# Mutation notebook: a minibinder against 6-carboxy-5,6,7,8-tetrahydropterin synthase

Target, bacterial 6-carboxy-5,6,7,8-tetrahydropterin synthase: MAAIYTLKILTDFASAHTLRDYPGECRRMHGHNWKLEVEVTAHVLDQQGMAMDFKAIKENARNLCAQLDHRYLNDIPPFDQINPTAENLAAFFYRGLSEKLNNERARVSAITLWETERACVRYTEDQQQ

Starting binder, 63 residues: GVEVYQRLFKRVKEYNLTKEEQIEILEWMLEQVRSLKREGRADPKEADALIRKLIAEIEKLRQ

Modelled complex:
């Protein structure tokens, strides 16, 4: 049995989006102050007693948020092709941050994306590994 | 920059929004443009011009 460490950071960005509905119908344009929570899970610590540097997690999350911040999401790939739903945005962050942060010791384990102060999506992928 | 909010301001009329829905997105945009100006992330003259347009449109819609 080994310890499990789950680190979490929070950051935010602001953007507008329109959710495309059934062909021939338009949904309303909305602006949101999105809140992003990133969870990183590790089973071992380094020599300094750290699972991963919080600064590294935060900087990578902020860099990815900056691609969307103060933008109309429907004009930005892949959201020019798929609806920029909270679900699809959460998956975008999960996969993008996994590419930047995952290593032998630690992995992105969940993304929670708040569309409003009261509604969020928590996105995970089947683990393994 | 405020360029995205300049474009969104034009687009608001293209969507089928009620007056209340228009006011909501315009007020959100106003908050964002003010934040960008405060953070030094926008040209102050361009931000001020857009702020004036946003306020005027919101006032028009509330009449």
């Amino acid at each position: 049995m080994a310890a499990i460490y789950t680190l979490k950071i929070l950051t935010d960005f602001a953007s507008a989006h329109t959710l495309r509905d059934y062909p021939g119908e338009c949904r309303r344009m909305h602006g949101h102050n999105w809140k992003l929570e990133v969870e990183v899970t590790a089973h071992v610590l380094d020599q300094q007693g750290m699972a991963m540097d919080f600064k590294a997690i935060k900087e990578n999350a902020r860099n990815l948020c900056a691609q969307l911040d103060h933008r109309y999401l429907n004009d930005i790939p892949p959201f020019d092709q798929i609806n920029p739903t909270a679900e699809n945005l959460a998956a975008f962050f999960y996969r993008g941050l996994s590419e930047k942060l995952n290593n032998e010791r630690a992995r992105v384990s969940a993304i929670t994306l708040w569309e409003t102060e009261r509604a969020c999506v928590r996105y995970t992928e089947d683990q393994q590994q | 920059g405020v360029e995205v909010y300049q474009r969104l301001f034009k687009r608001v009329k293209e969507y089928n929004l009620t007056k209340e829905e228009q006011i909501e997105i315009l007020e959100w945009m106003l908050e964002q443009v003010r934040s960008l100006k405060r953070e030094g992330r926008a040209d102050p003259k361009e931000a001020d011009a857009l702020i004036r347009k946003l306020i005027a449109e919101i006032e028009k819609l509330r009449q």

The structures and the binding outcomes in these notes were all computed by prediction; none was measured.

## Tyrosine 5 to leucine, leucine 17 to tyrosine, tryptophan 28 to histidine

Tyrosine 5 to leucine, leucine 17 to tyrosine and tryptophan 28 to histidine, and their predicted consequence for complex formation with the target: a large loss. The starting design remained the running best. In it, binder Tyr5 packed on and hydrogen-bonded to target His70, Leu17 lay against Arg28, and Trp28 covered Ala14, Ser15, Ala16, Gly31 and His32 while hydrogen-bonding to Asn33. The mutant had no reliable modelled placement, so its new contacts are unknown. Histidine's smaller ring probably could not replace tryptophan's broad surface, but the three mutations were not separated.

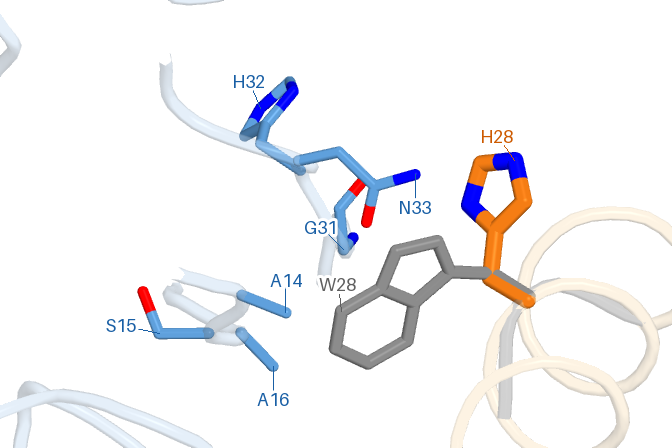
Tryptophan 28 to histidine, laid onto the earlier design's pose, with the old side chain gray, the new one orange and target residues Ala14, Ser15, Ala16, Gly31, His32 and Asn33 blue. Throughout, dashed lines are the polar contacts of just the one model drawn; the discussion ignores those that don't recur across predictions.

## Tryptophan 28 to leucine, glutamate 31 to glutamine, leucine 36 to aspartate

With tryptophan 28 to leucine, glutamate 31 to glutamine and leucine 36 to aspartate made together, the binder was predicted to bind the target much worse. The running best was unchanged. Its Trp28 filled the Ala14 to Ala16 and Gly31 to Asn33 surface, Glu31 only grazed Asn33, and Leu36 packed on His70. No dependable pose emerged for the mutant. Aspartate put a charge where a greasy side chain had packed, a likely penalty, though its share of the loss is unknown.

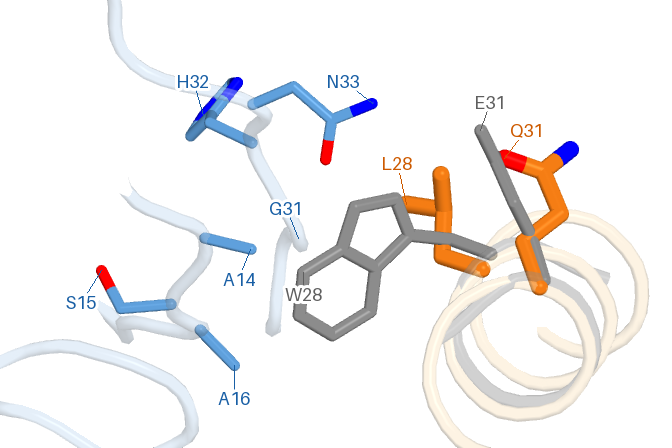
Tryptophan 28 to leucine and glutamate 31 to glutamine, laid onto the earlier design's pose, with target residues Ala14, Ser15, Ala16, Gly31, His32 and Asn33.

## Tyrosine 15 to tryptophan, tryptophan 28 to tyrosine, glutamine 32 to methionine

Judged against the running best, the mutant with tyrosine 15 to tryptophan, tryptophan 28 to tyrosine and glutamine 32 to methionine had a far looser predicted hold on the target. It was not carried forward. Before mutation, Tyr15 packed on Met29 and hydrogen-bonded to Tyr72; Gln32 packed on His70 and hydrogen-bonded to Asn33, which Trp28 also reached. The model could not settle the mutant on the target. Methionine cannot hydrogen-bond as glutamine's amide does, which may have contributed.

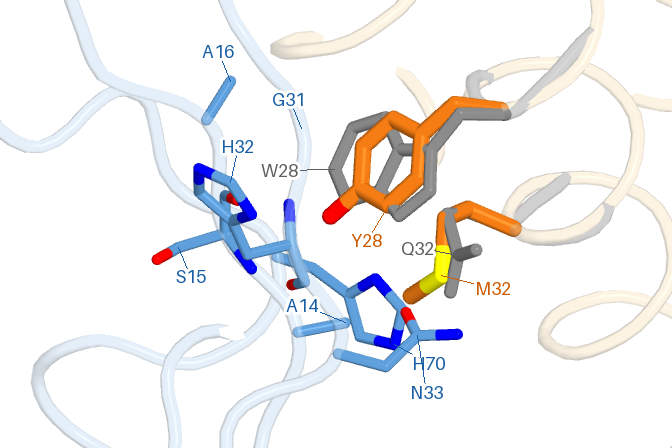
Tryptophan 28 to tyrosine and glutamine 32 to methionine, laid onto the earlier design's pose, with target residues Ala14, Ser15, Ala16, Gly31, His32, Asn33 and His70.

## Arginine 11 to methionine, glutamate 46 to aspartate

Record for arginine 11 to methionine with glutamate 46 to aspartate. Predicted outcome: a plain gain of affinity. This mutant became the running best. Arg11 had packed on target Tyr72 and formed a salt bridge with Asp75; Met11 packed on both Met29 and Tyr72. Binder Arg7 now formed the salt bridge with Asp75, and Leu8 reached Ala16, while Leu17 lost Arg28. An uncharged, flexible side chain probably suited the Met29 and Tyr72 surface better. Residue 46 touched nothing steadily before or after, so its part is unexplained.

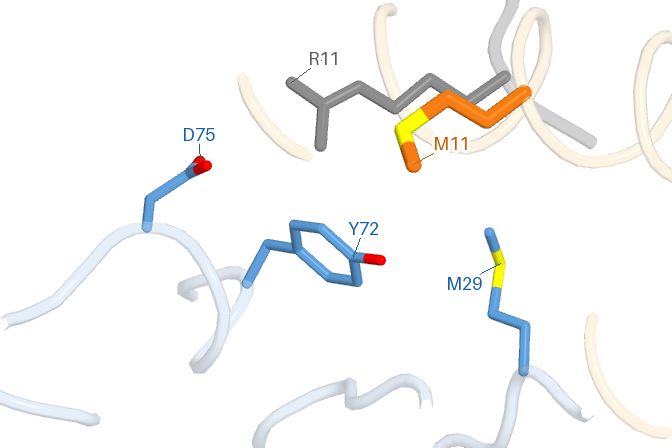
Arginine 11 to methionine, with target residues Met29, Tyr72 and Asp75.

## Valine 4 to methionine, tyrosine 5 to methionine, glutamine 32 to arginine

Per the model, valine 4 to methionine, tyrosine 5 to methionine and glutamine 32 to arginine together probably lowered affinity for the target by a large margin. The running best stood. Met4 still packed on target Arg71, as Val4 had. Met5 kept its packing on His70 but lost tyrosine's hydrogen bond. Arg32 packed on Ala14 and His70 but lost glutamine's hydrogen bond to Asn33. The lost polar contacts may have mattered, yet so much packing survived that the contacts do not fully explain the size of the drop.

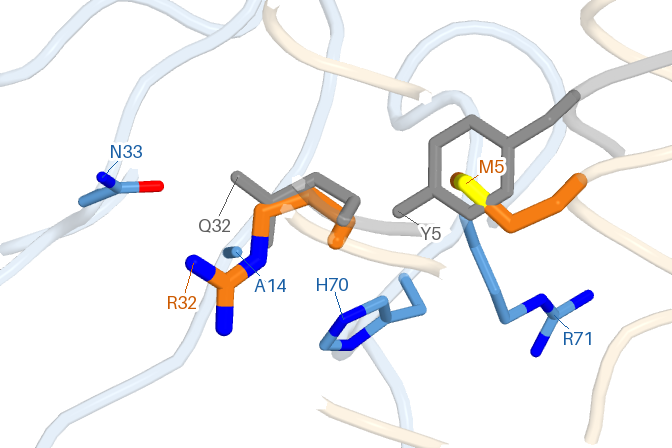
Glutamine 32 to arginine and tyrosine 5 to methionine, with target residues Ala14, Asn33, His70 and Arg71.

## Glutamate 21 to arginine, isoleucine 25 to leucine, glutamine 32 to glutamate

Glutamate 21 to arginine, isoleucine 25 to leucine and glutamine 32 to glutamate were evaluated for their joint effect on predicted binding to the target, and the call was strongly unfavorable. The running best was kept. There, Glu21 formed a salt bridge with target Arg28, Ile25 packed on Met29 and His30, and Gln32 served His70 and Asn33. The mutant's pose was too uncertain to read. Arginine 21 would have faced Arg28 with like charge, a plausible contributor among the three.

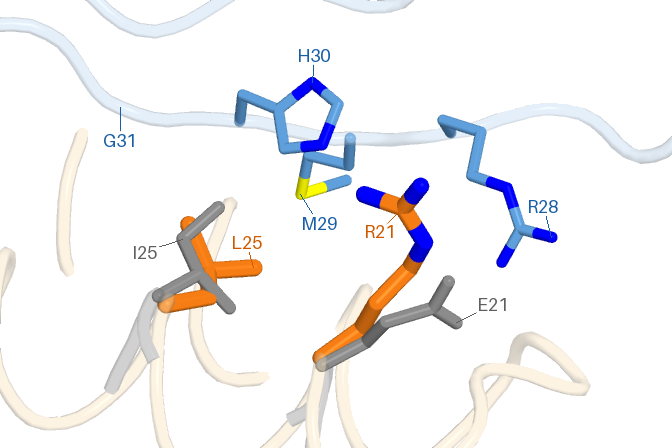
Isoleucine 25 to leucine and glutamate 21 to arginine, laid onto the earlier design's pose, with target residues Arg28, Met29, His30 and Gly31.

## Tryptophan 28 to tyrosine, glutamine 32 to leucine, leucine 36 to proline

Tryptophan 28 to tyrosine, glutamine 32 to leucine and leucine 36 to proline, and their predicted consequence for complex formation with the target: a large loss. The mutant was set aside. Trp28 had spanned Ala14 through Ala16 and Gly31 through Asn33, while Gln32 and Leu36 both packed on His70. No trustworthy arrangement replaced those contacts. Proline tends to disrupt helices, and residue 36 sits in helix 2, so the damage may have reached beyond one side chain.

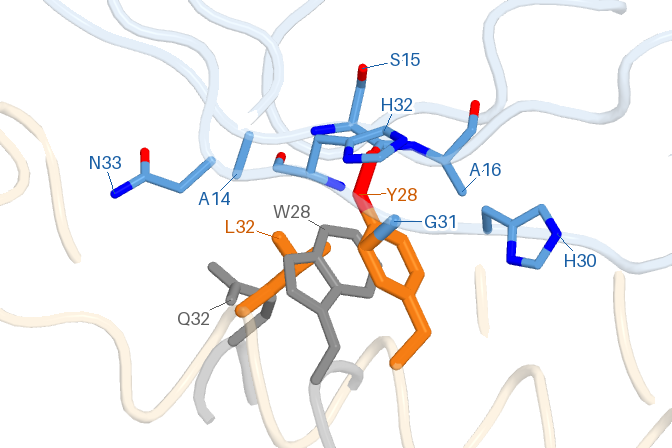
Tryptophan 28 to tyrosine and glutamine 32 to leucine, with target residues Ala14, Ser15, Ala16, His30, Gly31, His32 and Asn33.

## Tryptophan 28 to phenylalanine, arginine 41 to phenylalanine

With tryptophan 28 and arginine 41 both changed to phenylalanine, the binder was predicted to bind the target much worse. The running best did not change. Here the new contacts were readable: Phe28 still packed on Ser15, Gly31 and His32 but lost Ala14, Ala16 and the hydrogen bond to Asn33. Phe41 made no steady contact, whereas Arg41 had formed a salt bridge with Asp69. Phenylalanine's smaller, nonpolar ring probably fell short of tryptophan, though the lost charge pair may share the blame.

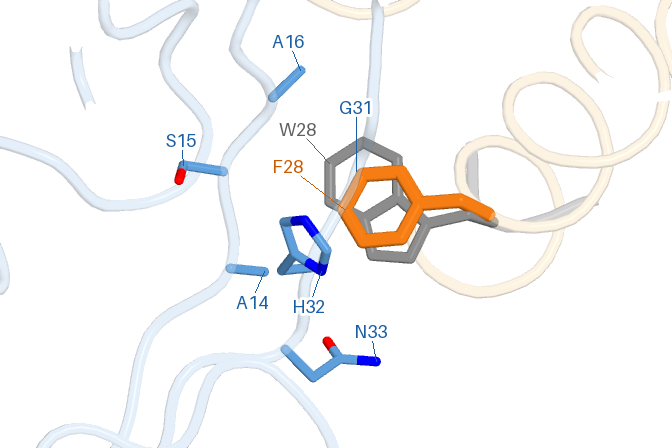
Tryptophan 28 to phenylalanine, with target residues Ala14, Ser15, Ala16, Gly31, His32 and Asn33.

## Tyrosine 5 to leucine, methionine 11 to isoleucine, glutamate 21 to tyrosine

Judged against the running best, the mutant with tyrosine 5 to leucine, methionine 11 to isoleucine and glutamate 21 to tyrosine had a far looser predicted hold on the target. It was dropped. Tyr5 had engaged His70, Met11 had packed on Met29 and Tyr72, and Glu21 had paired with Arg28. The mutant's contacts could not be assigned with confidence. Leucine cannot supply tyrosine's hydrogen bond, one possible cause among three.

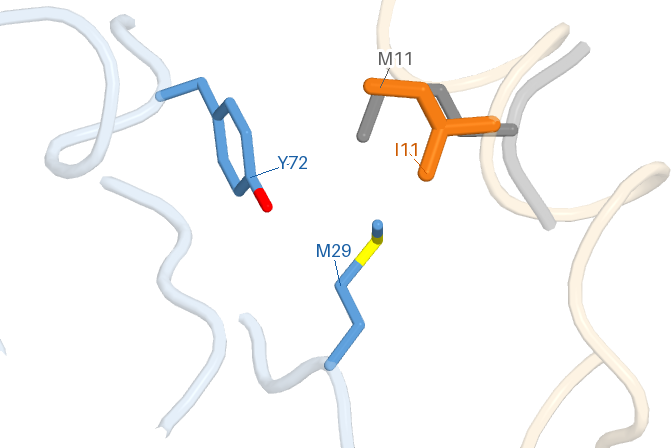
Methionine 11 to isoleucine, with target residues Met29 and Tyr72.

## Glutamate 21 to aspartate, glutamate 31 to phenylalanine, glutamine 32 to serine

Record for glutamate 21 to aspartate, glutamate 31 to phenylalanine and glutamine 32 to serine. Predicted outcome: about the same affinity. The running best was retained. Asp21 lost the salt bridge with target Arg28, Phe31 lost glutamate's hydrogen bond to Asn33, and Ser32 kept only a faint touch on His70. These polar contacts at the rim may therefore add little, or their loss may have been offset in a way the contacts do not show.

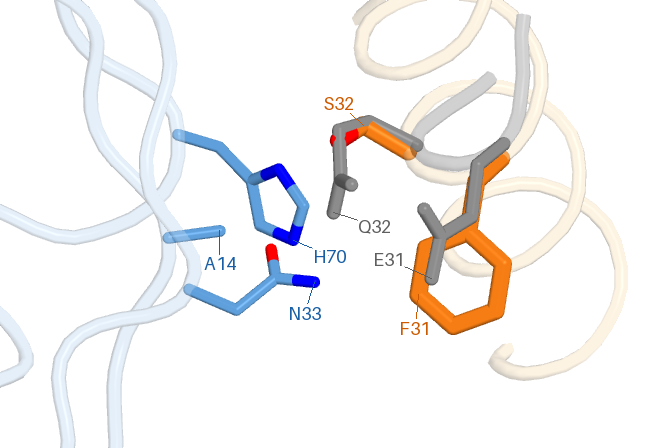
Glutamine 32 to serine and glutamate 31 to phenylalanine, with target residues Ala14, Asn33 and His70.

## Leucine 8 to phenylalanine, tyrosine 15 to phenylalanine, tryptophan 28 to valine

Per the model, leucine 8 to phenylalanine, tyrosine 15 to phenylalanine and tryptophan 28 to valine together probably lowered affinity for the target greatly. The running best remained in place. In it, Leu8 packed on Ala16, Met29 and Tyr72, Tyr15 packed on Arg27 and Met29, and Trp28 held its usual surface. The mutant gave no clear pose. Valine is far smaller than tryptophan and probably left much of that surface uncovered.

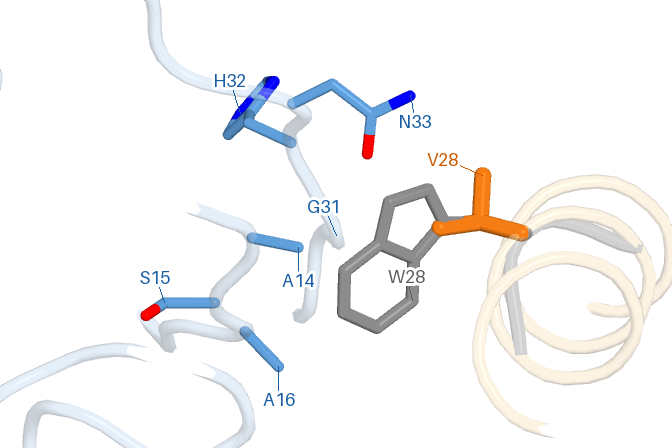
Tryptophan 28 to valine, laid onto the earlier design's pose, with target residues Ala14, Ser15, Ala16, Gly31, His32 and Asn33.

## Arginine 7 to glutamine, tryptophan 28 to tyrosine

Arginine 7 to glutamine and tryptophan 28 to tyrosine were evaluated for their joint effect on predicted binding to the target, and the call was strongly unfavorable. Neither mutation was carried forward. Arg7 had formed the salt bridge with Asp75, and Trp28 had packed between Ala14 and His32 and bonded to Asn33. The mutant's placement was unresolved. Glutamine is uncharged and cannot form that salt bridge, but tyrosine 28 changed at the same time.

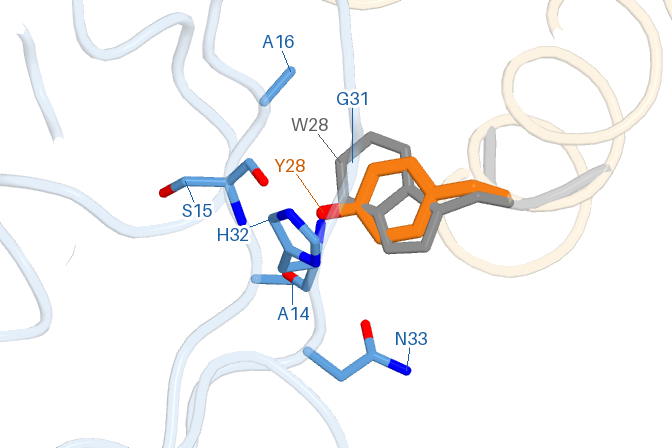
Tryptophan 28 to tyrosine, laid onto the earlier design's pose, with target residues Ala14, Ser15, Ala16, Gly31, His32 and Asn33.

## Tryptophan 28 to glutamine, glutamate 31 to histidine, arginine 41 to asparagine

Tryptophan 28 to glutamine, glutamate 31 to histidine and arginine 41 to asparagine, and their predicted consequence for complex formation with the target: a large loss. The running best held. Its Trp28 combined broad packing with a hydrogen bond to Asn33, Glu31 also bonded to Asn33, and Arg41 paired with Asp69. No contacts could be trusted in the mutant. Glutamine is polar but lacks an aromatic surface, probably a poor exchange at residue 28.

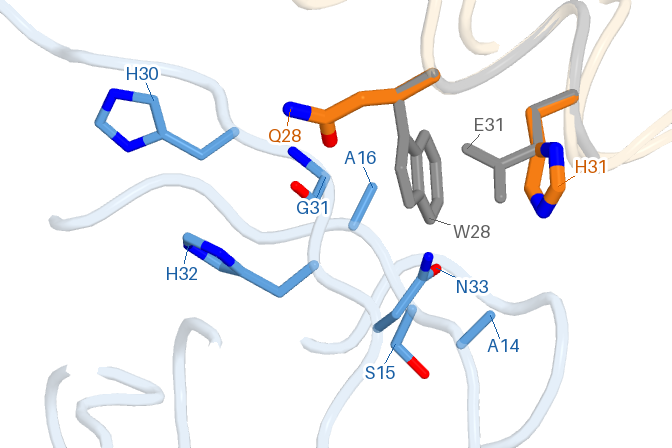
Tryptophan 28 to glutamine and glutamate 31 to histidine, laid onto the earlier design's pose, with target residues Ala14, Ser15, Ala16, His30, Gly31, His32 and Asn33.

## Valine 4 to tyrosine, tyrosine 15 to leucine, leucine 36 to threonine

With valine 4 to tyrosine, tyrosine 15 to leucine and leucine 36 to threonine made together, the binder was predicted to bind the target much worse. The running best was untouched. Val4 had packed on Arg71, Tyr15 on Arg27 and Met29, and Leu36 on His70. The modelled mutant found no convincing position. Threonine is smaller and more polar than leucine, so packing on His70 may have weakened; the other two mutations remain equally possible causes.

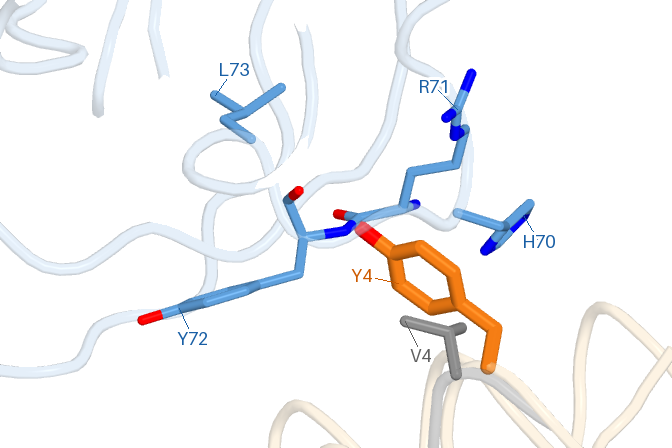
Valine 4 to tyrosine, laid onto the earlier design's pose, with target residues His70, Arg71, Tyr72 and Leu73.

## Tyrosine 5 to histidine, tryptophan 28 to tyrosine

Judged against the running best, the mutant with tyrosine 5 to histidine and tryptophan 28 to tyrosine had a far looser predicted hold on the target. It was not adopted. Tyr5 had packed on and hydrogen-bonded to His70; Trp28 had covered its surface from Ala14 to His32 and reached Asn33. The mutant's interface was indeterminate. Both replacements were smaller rings, so lost aromatic surface is a reasonable inference, without saying which loss weighed more.

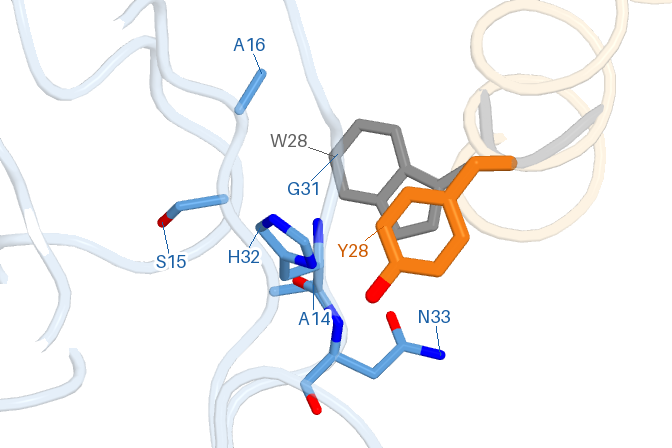
Tryptophan 28 to tyrosine, laid onto the earlier design's pose, with target residues Ala14, Ser15, Ala16, Gly31, His32 and Asn33.

## Phenylalanine 9 to leucine, leucine 17 to glutamine, isoleucine 25 to phenylalanine

Record for phenylalanine 9 to leucine, leucine 17 to glutamine and isoleucine 25 to phenylalanine. Predicted outcome: a plain gain of affinity. This mutant became the running best, keeping Met11 and Asp46. Ile25 had packed on target Met29 and His30; Phe25 added Ala16 and Gly31, probably because its ring is larger. Binder Asn16's side chain gained a hydrogen bond to the backbone of Met29, while Leu8 lost Ala16. Residue 9 made no steady contact either way, and Gln17 gave up only Leu17's marginal touches on Arg27 and Met29. The gain belongs to the set.

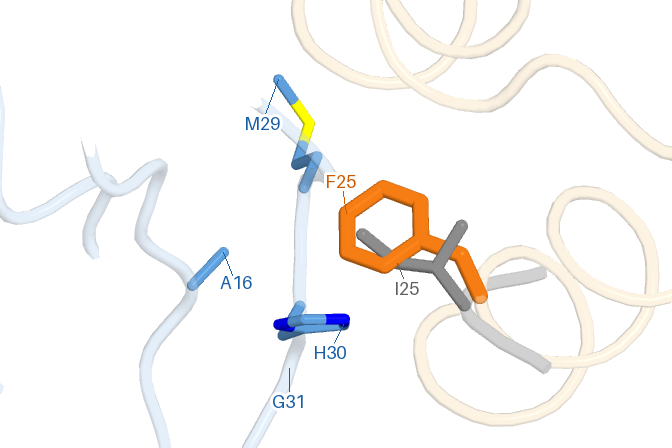
Isoleucine 25 to phenylalanine, with target residues Ala16, Met29, His30 and Gly31.

## Valine 4 to tryptophan, arginine 7 to histidine, tryptophan 28 to serine

Per the model, valine 4 to tryptophan, arginine 7 to histidine and tryptophan 28 to serine together probably lowered affinity for the target by a large margin. The running best was kept. Val4 had packed on Arg71, Arg7 had paired with Asp75, and Trp28 had filled its surface beside Asn33. The mutant again lacked a dependable pose. Serine is tiny beside tryptophan and probably left that surface bare, though the other mutations may have contributed.

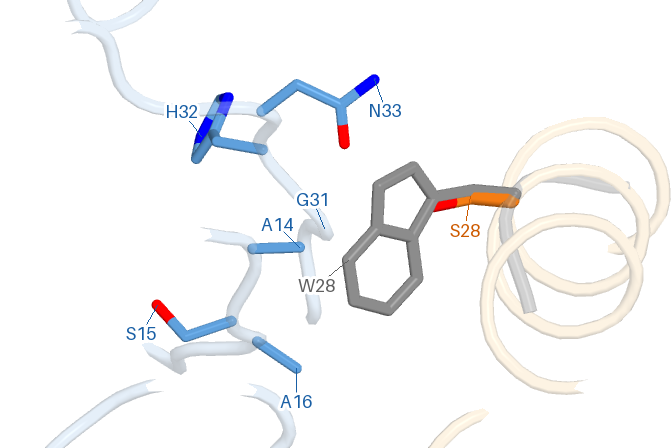
Tryptophan 28 to serine, laid onto the earlier design's pose, with target residues Ala14, Ser15, Ala16, Gly31, His32 and Asn33.

## The overall best design

The overall best was the mutant carrying methionine 11, aspartate 46, leucine 9, glutamine 17 and phenylalanine 25, predicted to bind far better than the starting design.

Final binder: GVEVYQRLLKMVKEYNQTKEEQIEFLEWMLEQVRSLKREGRADPKDADALIRKLIAEIEKLRQ

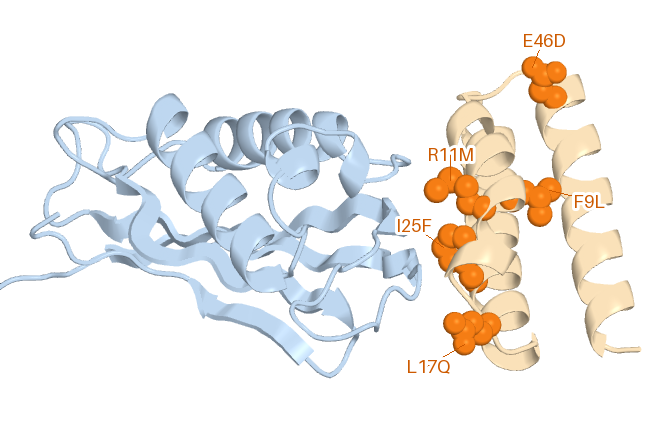
The whole final complex, with the target pale blue, the binder pale orange and the side chains that differ from the start shown as orange spheres.

## What this target wants from a binder

The predictions favor a large aromatic side chain at binder residue 28, above all tryptophan, against target Ala14 to Ala16 and Gly31 to Asn33. Histidine, leucine, tyrosine, phenylalanine, valine, glutamine and serine all appeared there in much weaker mutants, though always alongside other mutations.

Around Met29, they favor nonpolar bulk: methionine at residue 11 and phenylalanine at 25, both from improved mutants with companion mutations. Isoleucine at 11 and leucine at 25 appeared only in mutants that fared much worse.

Near His70, keeping Tyr5 and Leu36 is the cautious choice, since every mutant that changed either was much weaker. The same holds for Val4 against Arg71, Tyr15 near Arg27 and Met29, and Arg7 opposite Asp75. None of these was tested alone.

Residues 21, 31 and 32 look more tolerant: aspartate, phenylalanine and serine there, together, left predicted binding about unchanged. That tolerance has limits, because other replacements at these positions accompanied large losses. The predictions give no support for arginine at 21, facing Arg28, or for a charge at 32 or 36. Arg41's pairing with Asp69 is worth keeping, but its own contribution remains unresolved.